Q: What surface of the target does the binder cover?

A: In the models, it covers several strands and the neighbouring helices and loops of a JAB domain-containing protein from Bacteroidales.

Q: The target sequence is: MKKILDKIFNSSAQAAQPKSDEKNYRKRQVGTRDDVDSYLIDEKEPAPTAIIYQSELDYLSRCILDYPDIETGGQLFGFWTNQGVPVVLYVIGPGRHANHQQSFFNQDSDYLMTVGNELLNRYGLCHIGEWHSHHQLGLARPSGHDARTMHNGLIRIPQRRLLLCIGNYRNGRSTINPYNFHENDLHGYADALWQIIEMDSPFRSIADRELNDILIHPITNSPRHGDNRLLQISSVEHESQPEKKIRIPASYWIAQEGNLTVLKSMLQLTRNVTATNDIDAQADESGIVQFHICQKNIDIRFSQNFPSVCPEIYVKGQKIQPDAIWNTPTDNSEIYSSYEIWLSQLFINK

The starting minibinder is: MKKEKEIKDVILRKVNKVVVELLILKQLGEPAKKFLFGSKEEAKKELREFIEEIEEAKKSSDKEEAEELEELIEEIKEVIEKI

Co-folded model of the target and the binder:
């Protein structure tokens, strides 16, 4: 086996995915099932799982850890199985000229094309998707902009499928989770579960060596993994997670331009006021955002009518009516200051 | 010739895909095999089609490469029997 792999991997190759003409979109939610046959995939639907080698998962962590305060990203290479499951065989990070921002990341297209062409020509590795981090925010899902970008890509290229991986950074650890897109599901995607192969990708060492003069590697030497979304095949007798359909409605405050940056600023303020970094920004099944303060078991929830109403507070799951004044903002520019004043009333005199 | 290059490149990509799928099958348990291929019948069909592609690739291979591709075919056949 290894001898054959070495011979094949020293040869050049390329491939492209054919284009599809299906247009309708809906989200597909994925969960663990008692019967693995429930994971059988229709070619017209996004896959419910993704396969990655440990070396590539480690590489992603190292990339995210290089940029703890800003967004970063890169590209994913491999193939799709005949059942439409993406297999991540090689990952690259940002090029020298990538644009890193607090609320978005733009790829270095010259770097991606140069390396992508070499990977295709030498090894037959196809571009299968992209990844980027939503650093420190804790939102594990694609944004509306992310989803539109992937679907626009599917319209413009011959590929029928794309993989998007969304990374996060919390408490010195990284997560990265897969989302499968299919051109037949133009308005949604599947929350995929990782199947990790606990070995190095067969392409990691050879591509690193042969492309050494053009590759840009992360500076961080060691991965630091948080809790990734895993397929638990060995635990098929109980359901670990139901299927989820999460979409942020366009009317919700976080979907409005600029308000993701406000949410990130509010999160950092909350960390400062509570003197803890162990705060997760989460979305529920309706897409409603909350801050979960893990050590205190407090949730600060931004309801559907936020910011017209104050945030909701839950202590150990019980809703509390705080003695705090909410200065209803008149426009989006006042949301942060209203939150700052309101939050300071909650944690003063402790 | 351009046509011959395109055919060889397609075969190489398919062989690399089959090799990686065989590695996945050996490294993952039975539930992953079903997940990857769907039904056992569909998995066997796909693997038999890969054998046909590898047999074609042998025609453009030197003697040493052809012997190694034959070893790969035998491994695929063993997997087919065990599924």
């Amino acid at each position: 086996m290894k001898k054959i792999l070495d011979k094949i991997f020293n040869s050049s190759a390329q491939a492209a995915q054919p284009k599809s003409d299906e247009k309708n979109y809906r989200k597909r939610q994925v969960g663990t099932r008692d019967d693995v046959d429930s994971y059988l995939i229709d070619e017209k639907e996004p896959a419910p799982t993704a396969i990655i080698y440990q070396s590539e998962l480690d590489y992603l962590s190292r990339c995210i850890l290089d940029y703890p305060d800003i967004e970063t990203g890169g590209q994913l290479f491999g193939f799709w199985t005949n059942q439409g499951v993406p297999v991540v065989l090689y990952v690259i990070g940002p090029g020298r000229h990538a644009n890193h921002q607090q609320s978005f990341f733009n790829q270095d297209s010259d770097y991606l094309m140069t390396v992508g062409n070499e990977l295709l020509n030498r090894y037959g590795l196809c571009h299968i998707g992209e990844w980027h981090s939503h650093h420190q925010l804790g939102l594990a899902r694609p944004s509306g902009h992310d989803a539109r970008t992937m679907h626009n890509g599917l319209i413009r290229i011959p590929q029928r499928r794309l993989l998007l991986c969304i990374g996060n950074y919390r408490n010195g650890r990284s997560t990265i989770n897969p989302y499968n897109f299919h051109e037949n599901d133009l308005h949604g995607y599947a929350d995929a579960l990782w199947q990790i192969i606990e070995m190095d990708s067969p392409f990691r060492s050879i591509a690193d060596r042969e492309l050494n003069d053009i590759l840009i590697h992360p500076i961080t030497n060691s991965p630091r993994h948080g809790d990734n979304r895993l397929l638990q095949i060995s635990s098929v007798e109980h359901e670990s997670q139901p299927e989820k359909k999460i979409r942020i409605p366009a009317s919700y405050w976080i979907a409005q331009e600029g308000n993701l940056t406000v949410l990130k600023s509010m999160l950092q303020l909350t960390r400062n006021v509570t003197a803890t970094n162990d705060i997760d920004a989460q979305a529920d099944e309706s897409g409603i955002v909350q801050f979960h303060i893990c050590q205190k078991n407090i949730d600060i929830r931004f309801s559907q009518n936020f910011p017209s109403v104050c945030p909701e507070i839950y202590v150990k799951g019980q809703k509390i009516q705080p003695d705090a004044i909410w200065n209803t903002p008149t426009d989006n520019s006042e949301i942060y200051s209203s939150y700052e004043i309101w939050l300071s009333q909650l944690f003063i005199n402790k | 010739m351009k046509k011959e290059k395109e055919i060889k490149d397609v075969i190489l990509r398919k062989v690399n895909k089959v090799v990686v799928e065989l590695l996945i099958l050996k490294q993952l348990g039975e539930p992953a095999k079903k997940f990857l291929f769907g039904s056992k019948e569909e998995a066997k069909k796909e693997l038999r089609e890969f054998i046909e592609e590898i047999e074609e690739a042998k025609k453009s291979s030197d003697k040493e490469e052809a012997e190694e591709l034959e070893e790969l075919i035998e491994e695929i056949k063993e997997v087919i029997e065990k599924i």

How is a replacement judged?

A: Each trial is compared with the baseline, the best design so far. Structures and outcomes alike are computed, not measured in an assay.

Q: How does p.Lys17Phe, in the binder's first helix, change binding?

A: The starting design has no reliable placement on the target, so Lys17's contacts are unknown. The replacement erodes predicted binding. The variant cannot be placed either, leaving the cause open.

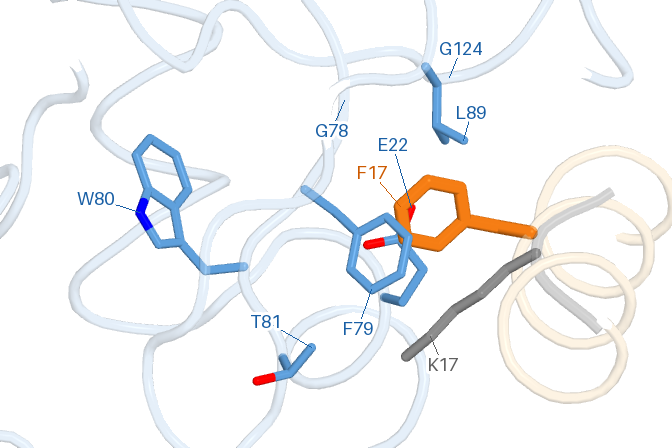
Binder replacement p.Lys17Phe, with the old side chain gray, the new one orange, and target residues including Phe79, Trp80 and Thr81 blue. The close-ups each come from a single predicted structure, whose polar contacts are dashed; a bond that most other predictions lack is treated as absent in the text.

Q: Could p.Ala32Phe, in the second helix, boost binding?

A: Ala32 has no known partners, and no, this is predicted to reduce binding. The model remains too uncertain to say why.

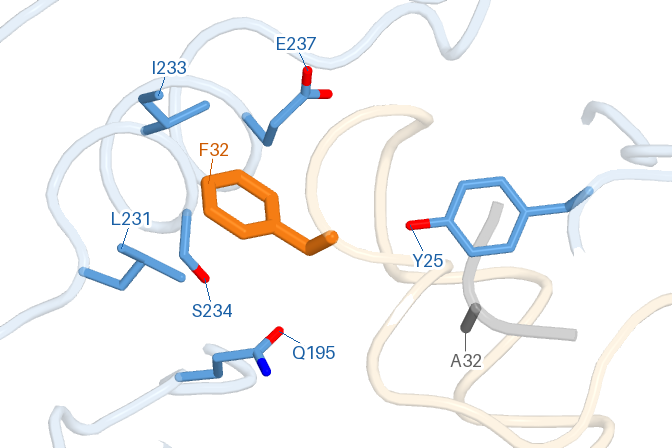
p.Ala32Phe near target Tyr25, Gln195 and Leu231, with the old binder overlaid on the new pose.

Q: If the binder carried p.Lys17Tyr, would binding get stronger?

A: This changes the same unplaced lysine, and binding is expected to weaken instead. No trustworthy contacts explain the loss with this second aromatic ring.

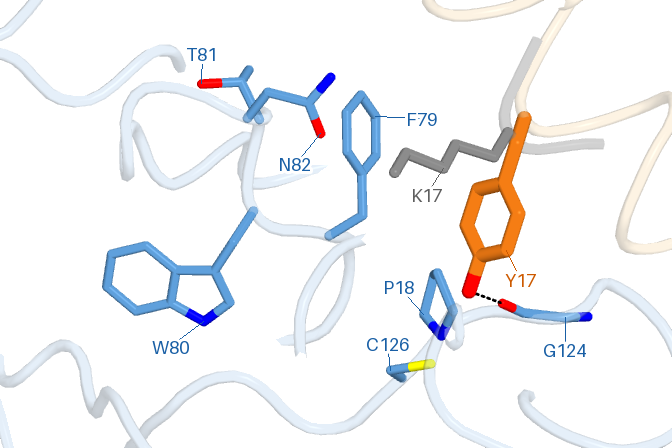
p.Lys17Tyr with target Phe79, Trp80 and Asn82.

Q: Is the p.Val20Glu variant a stronger binder?

A: Val20, in the first helix, has no established contacts. The variant is predicted to be weaker. It trades a small hydrophobic group for a charge, but where that charge sits is unresolved.

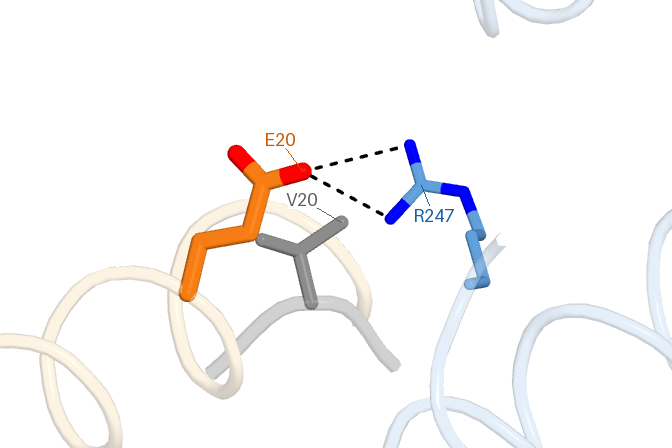
p.Val20Glu near target Arg247, with the old binder overlaid on the new pose.

Q: Is p.Lys17Asn predicted to strengthen or weaken binding?

A: Lys17's partners are still unknown, and the prediction is weaker binding. A short, neutral amide loses out as the rings do, again without a dependable structure to explain it.

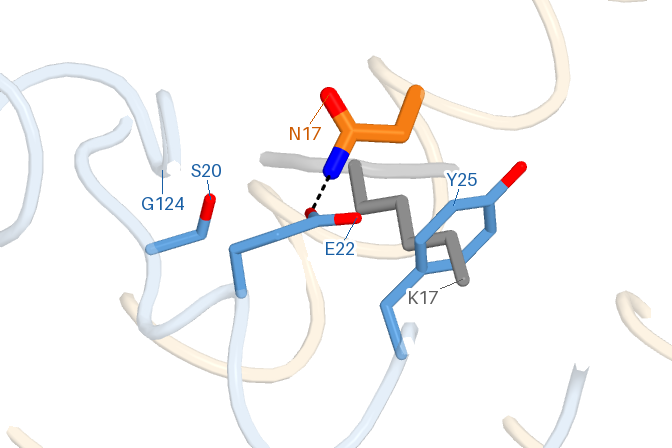
p.Lys17Asn near target Ser20, Glu22 and Tyr25, with the old binder overlaid on the new pose.

Q: What does p.Asn16Ile do to binding?

A: Asn16 is a polar first-helix residue with no assignable contacts. Replacing it boosts predicted binding greatly. The binder now takes a definite position, with Ile16 against target Tyr123 and Phe203, whose rings probably suit a hydrocarbon better than an amide. This becomes the baseline.

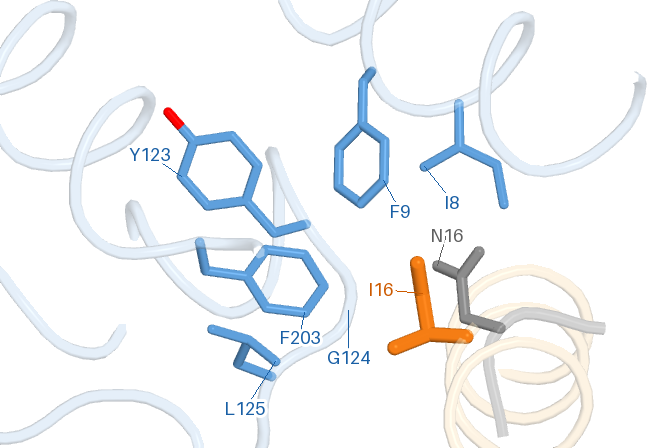
p.Asn16Ile with target Ile8, Tyr123 and Phe203.

Q: Could p.Val20Tyr boost binding?

A: Val20 now rests against target Phe79, Leu89 and Phe203. No, predicted binding falls sharply, and the placement becomes uncertain again. Together with the glutamate result, this suggests the site wants something both compact and nonpolar.

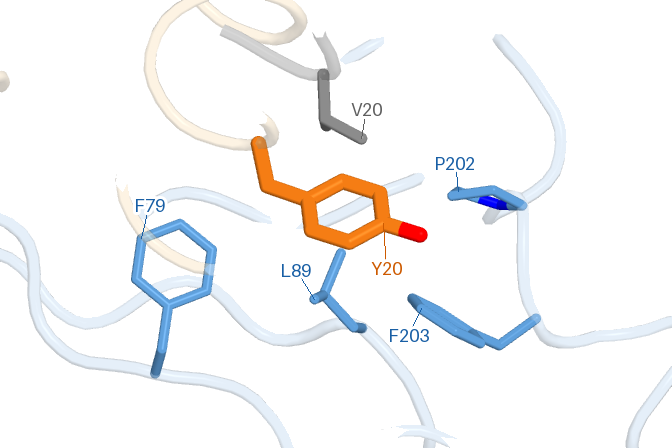
p.Val20Tyr with target Phe79, Leu89 and Phe203.

Q: If the binder carried p.Leu12Phe, would it bind more strongly?

A: Leu12, in the first helix, touches target Tyr123 and Gly124. Yes, modelled binding gets stronger. Phe12 keeps both partners and adds target Met1 and Arg122, while the binder shifts and its Val15 meets target Leu5. The broader ring plausibly covers more surface. It is carried forward.

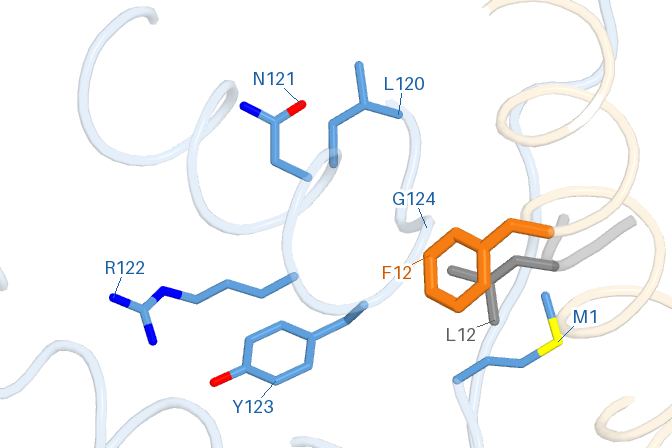
p.Leu12Phe near target Met1, Arg122 and Tyr123, with the old binder overlaid on the new pose.

Q: Is the p.Phe37Val variant stronger?

A: Phe37, in the second helix, only grazes target Gln83. The variant is predicted to bind about as well. Val37 brushes target Asn82 and Gln83. A shift brings binder Leu23 to target Ile8 and binder Ile24 and Leu28 to target Ile51, but parts Val15 from target Leu5. The ring seems dispensable, though the baseline keeps it.

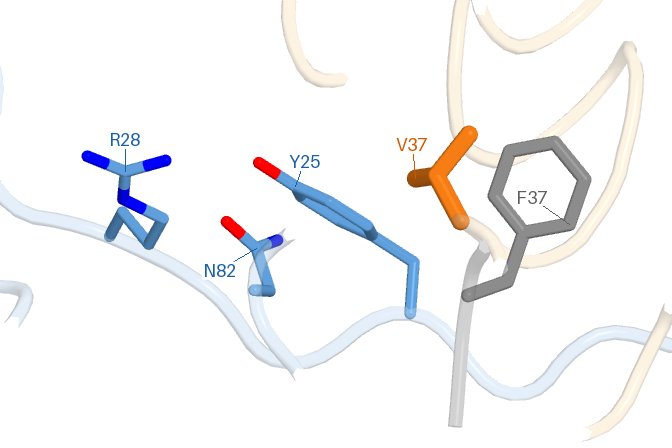
p.Phe37Val with target Tyr25, Arg28 and Asn82.

Q: Are p.Phe12Val and p.Leu36Tyr together predicted to strengthen or weaken binding?

A: Phe12 covers target Met1, Arg122, Tyr123 and Gly124, while second-helix Leu36 lightly touches target Ile51, Thr81, Asn82 and Gln83. The pair is predicted to weaken binding. Val12 retains only Met1, and Tyr36 leans on Thr81. The binder moves, gaining contacts with target Phe203 and Met1, but its Lys17 loses packing and its Phe35 a backbone hydrogen bond, both with target Thr81. Shrinking residue 12 may be the cost, but neither replacement is tested alone.

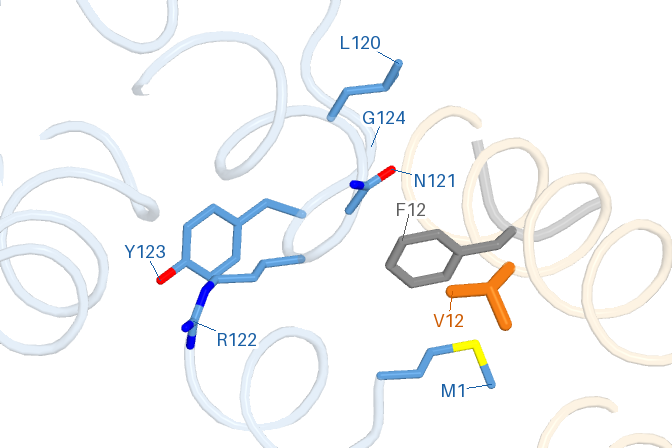
p.Phe12Val with target Met1, Tyr123 and Gly124.

Q: How does p.Lys14Thr change binding?

A: Lys14, in the first helix, makes no lasting target contact. Predicted binding stays as is. Thr14 finds no partner either, which probably explains the tolerance, although the binder shifts and Val15 leaves target Leu5.

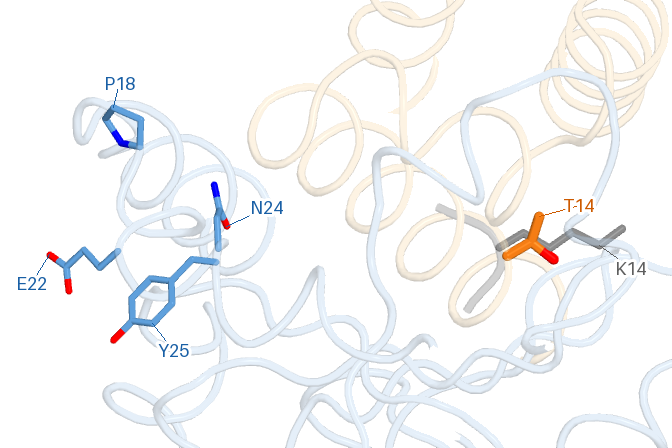
p.Lys14Thr with target Glu22, Asn24 and Tyr25.

Q: Could p.Glu46His, in the third helix, boost binding?

A: Glu46 forms a hydrogen bond with target Asn82. No, computed binding stays level. Histidine makes that bond from a shifted pose, so the negative charge appears unnecessary.

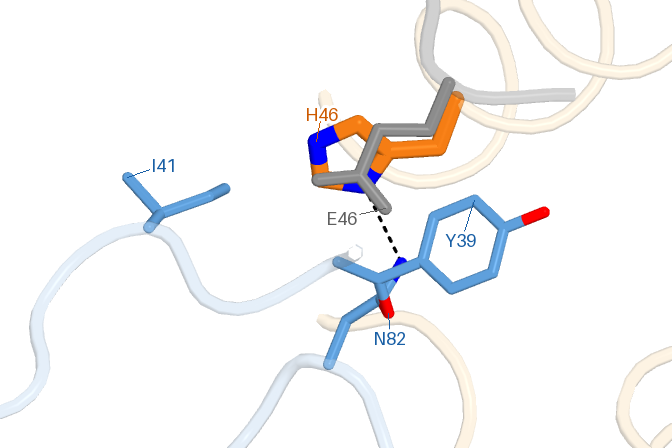
p.Glu46His near target Tyr39, Ile41 and Asn82, with the old binder overlaid on the new pose.

Q: With p.Glu75Asp, would binding get stronger?

A: Glu75, in the fourth helix, just reaches target Phe9. No, binding is expected to stay about the same. The shorter aspartate has no stable contact. As the pose adjusts, binder Ile24 gains target Ile51, while binder Val15 and Val19 lose target Leu5 and Phe9, respectively. Position 75 looks peripheral.

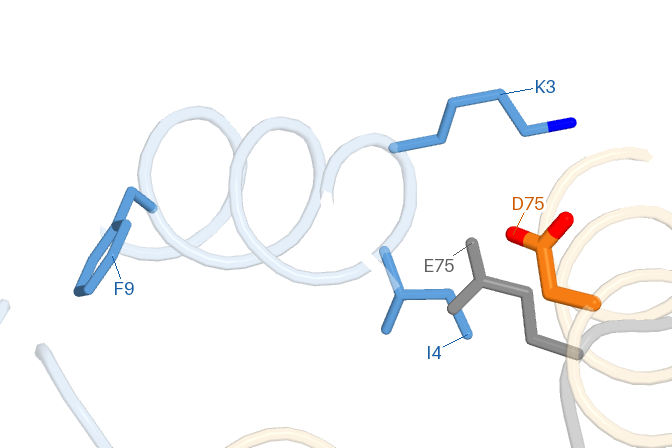
p.Glu75Asp with target Lys3, Ile4 and Phe9.

Q: Is the p.Glu46Trp variant a stronger binder?

A: The baseline still has Glu46 bonded to target Asn82. The variant is predicted to bind about as well. Tryptophan keeps the hydrogen bond and also lies against Asn82, while a shift separates binder Val19 from target Phe9. All three side chains make the bond, which may be why they fare alike.

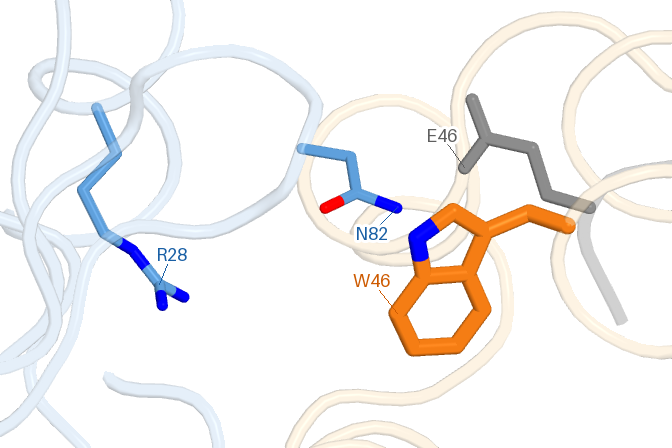
p.Glu46Trp with target Arg28 and Asn82.

Q: Are p.Arg13Phe and p.Phe35Leu together predicted to strengthen or weaken binding?

A: First-helix Arg13 lies against target Leu120 and Gly124. Second-helix Phe35 contacts target Thr49, Val85, Gln195 and Leu231, and its backbone hydrogen-bonds to Thr81. The pair is predicted to strengthen binding and joins the baseline.

Phe13 keeps arginine's partners. Leu35 exchanges target Leu231 for Ile51 and retains the rest. Binder Phe12 and Val15 lose target Arg122 and Leu5, respectively. An uncharged ring may suit Leu120 better, or leucine may fit the strands more closely, but the credit cannot be divided.

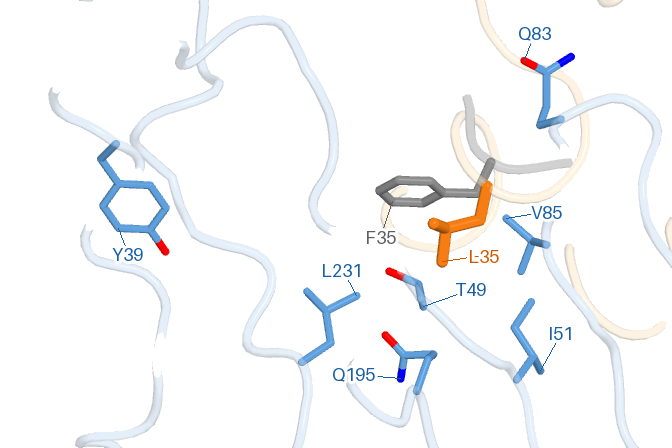
p.Phe35Leu with target Thr49, Ile51, Val85 and Gln195.

Q: What does p.Ile54Leu do to binding?

A: Ile54, in the third helix, has no persistent contact with the target. The replacement boosts predicted binding and is kept. Leu54 has none either, so contacts do not explain the gain. The pose shifts, perhaps because the binder's helices pack differently.

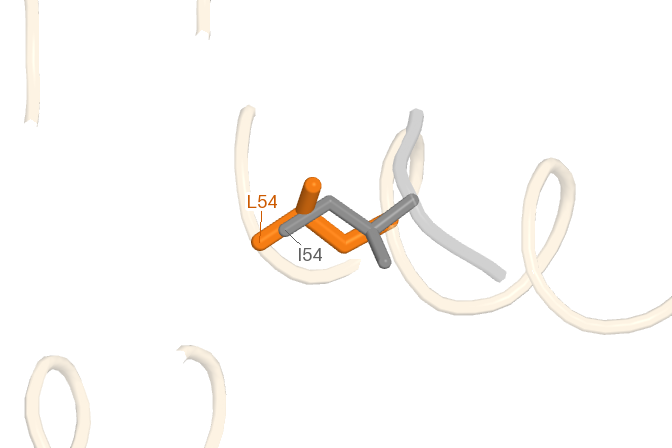
p.Ile54Leu, with no target residue close enough to draw.

Q: Which design comes out best overall?

A: The one carrying p.Leu12Phe, p.Arg13Phe, p.Asn16Ile, p.Phe35Leu and p.Ile54Leu. Its predicted binding is far better than the starting design's, and its interface is modelled with confidence.

Its sequence is: MKKEKEIKDVIFFKVIKVVVELLILKQLGEPAKKLLFGSKEEAKKELREFIEELEEAKKSSDKEEAEELEELIEEIKEVIEKI

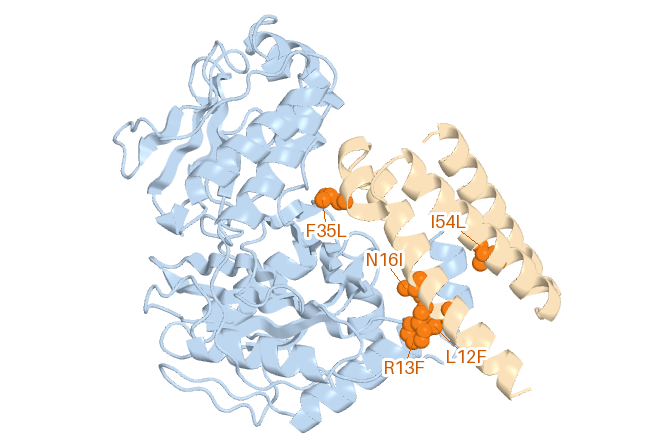
The whole final complex, with the target pale blue, the binder pale orange and side chains that differ from the start as orange spheres.

Q: What does this target want from a binder?

A: The predictions favor a largely hydrophobic face on the first helix. Binder Phe12 and Phe13 cover target Ile8, Leu120, Tyr123 and Gly124, and compact Val20 fits against target Phe79, Leu89 and Phe203. Further along, binder Ile24 and Leu28 meet target Ile197. Isoleucine at binder position 16 brings the largest gain, although it has no steady contact in the final model. In the second helix, Leu35 rests on target Thr49 and Ile51, and away from the interface leucine is favored at position 54.

Hydrogen bonds accompany this packing. Binder Lys17 bonds to target Asn82 and the Trp80 backbone, Gln27 to target Tyr53, and Glu46 to target Asn82, a role histidine or tryptophan also fills. The backbones of binder residues 35 and 37 bond to target Thr81 and Gln83.

The predictions disfavor glutamate or bulky tyrosine at binder position 20, valine at 12 combined with tyrosine at 36, and, at least in the starting design, an aromatic ring or asparagine in place of Lys17. The replacements tried at 14, 37, 46 and 75 offer no clear predicted gain.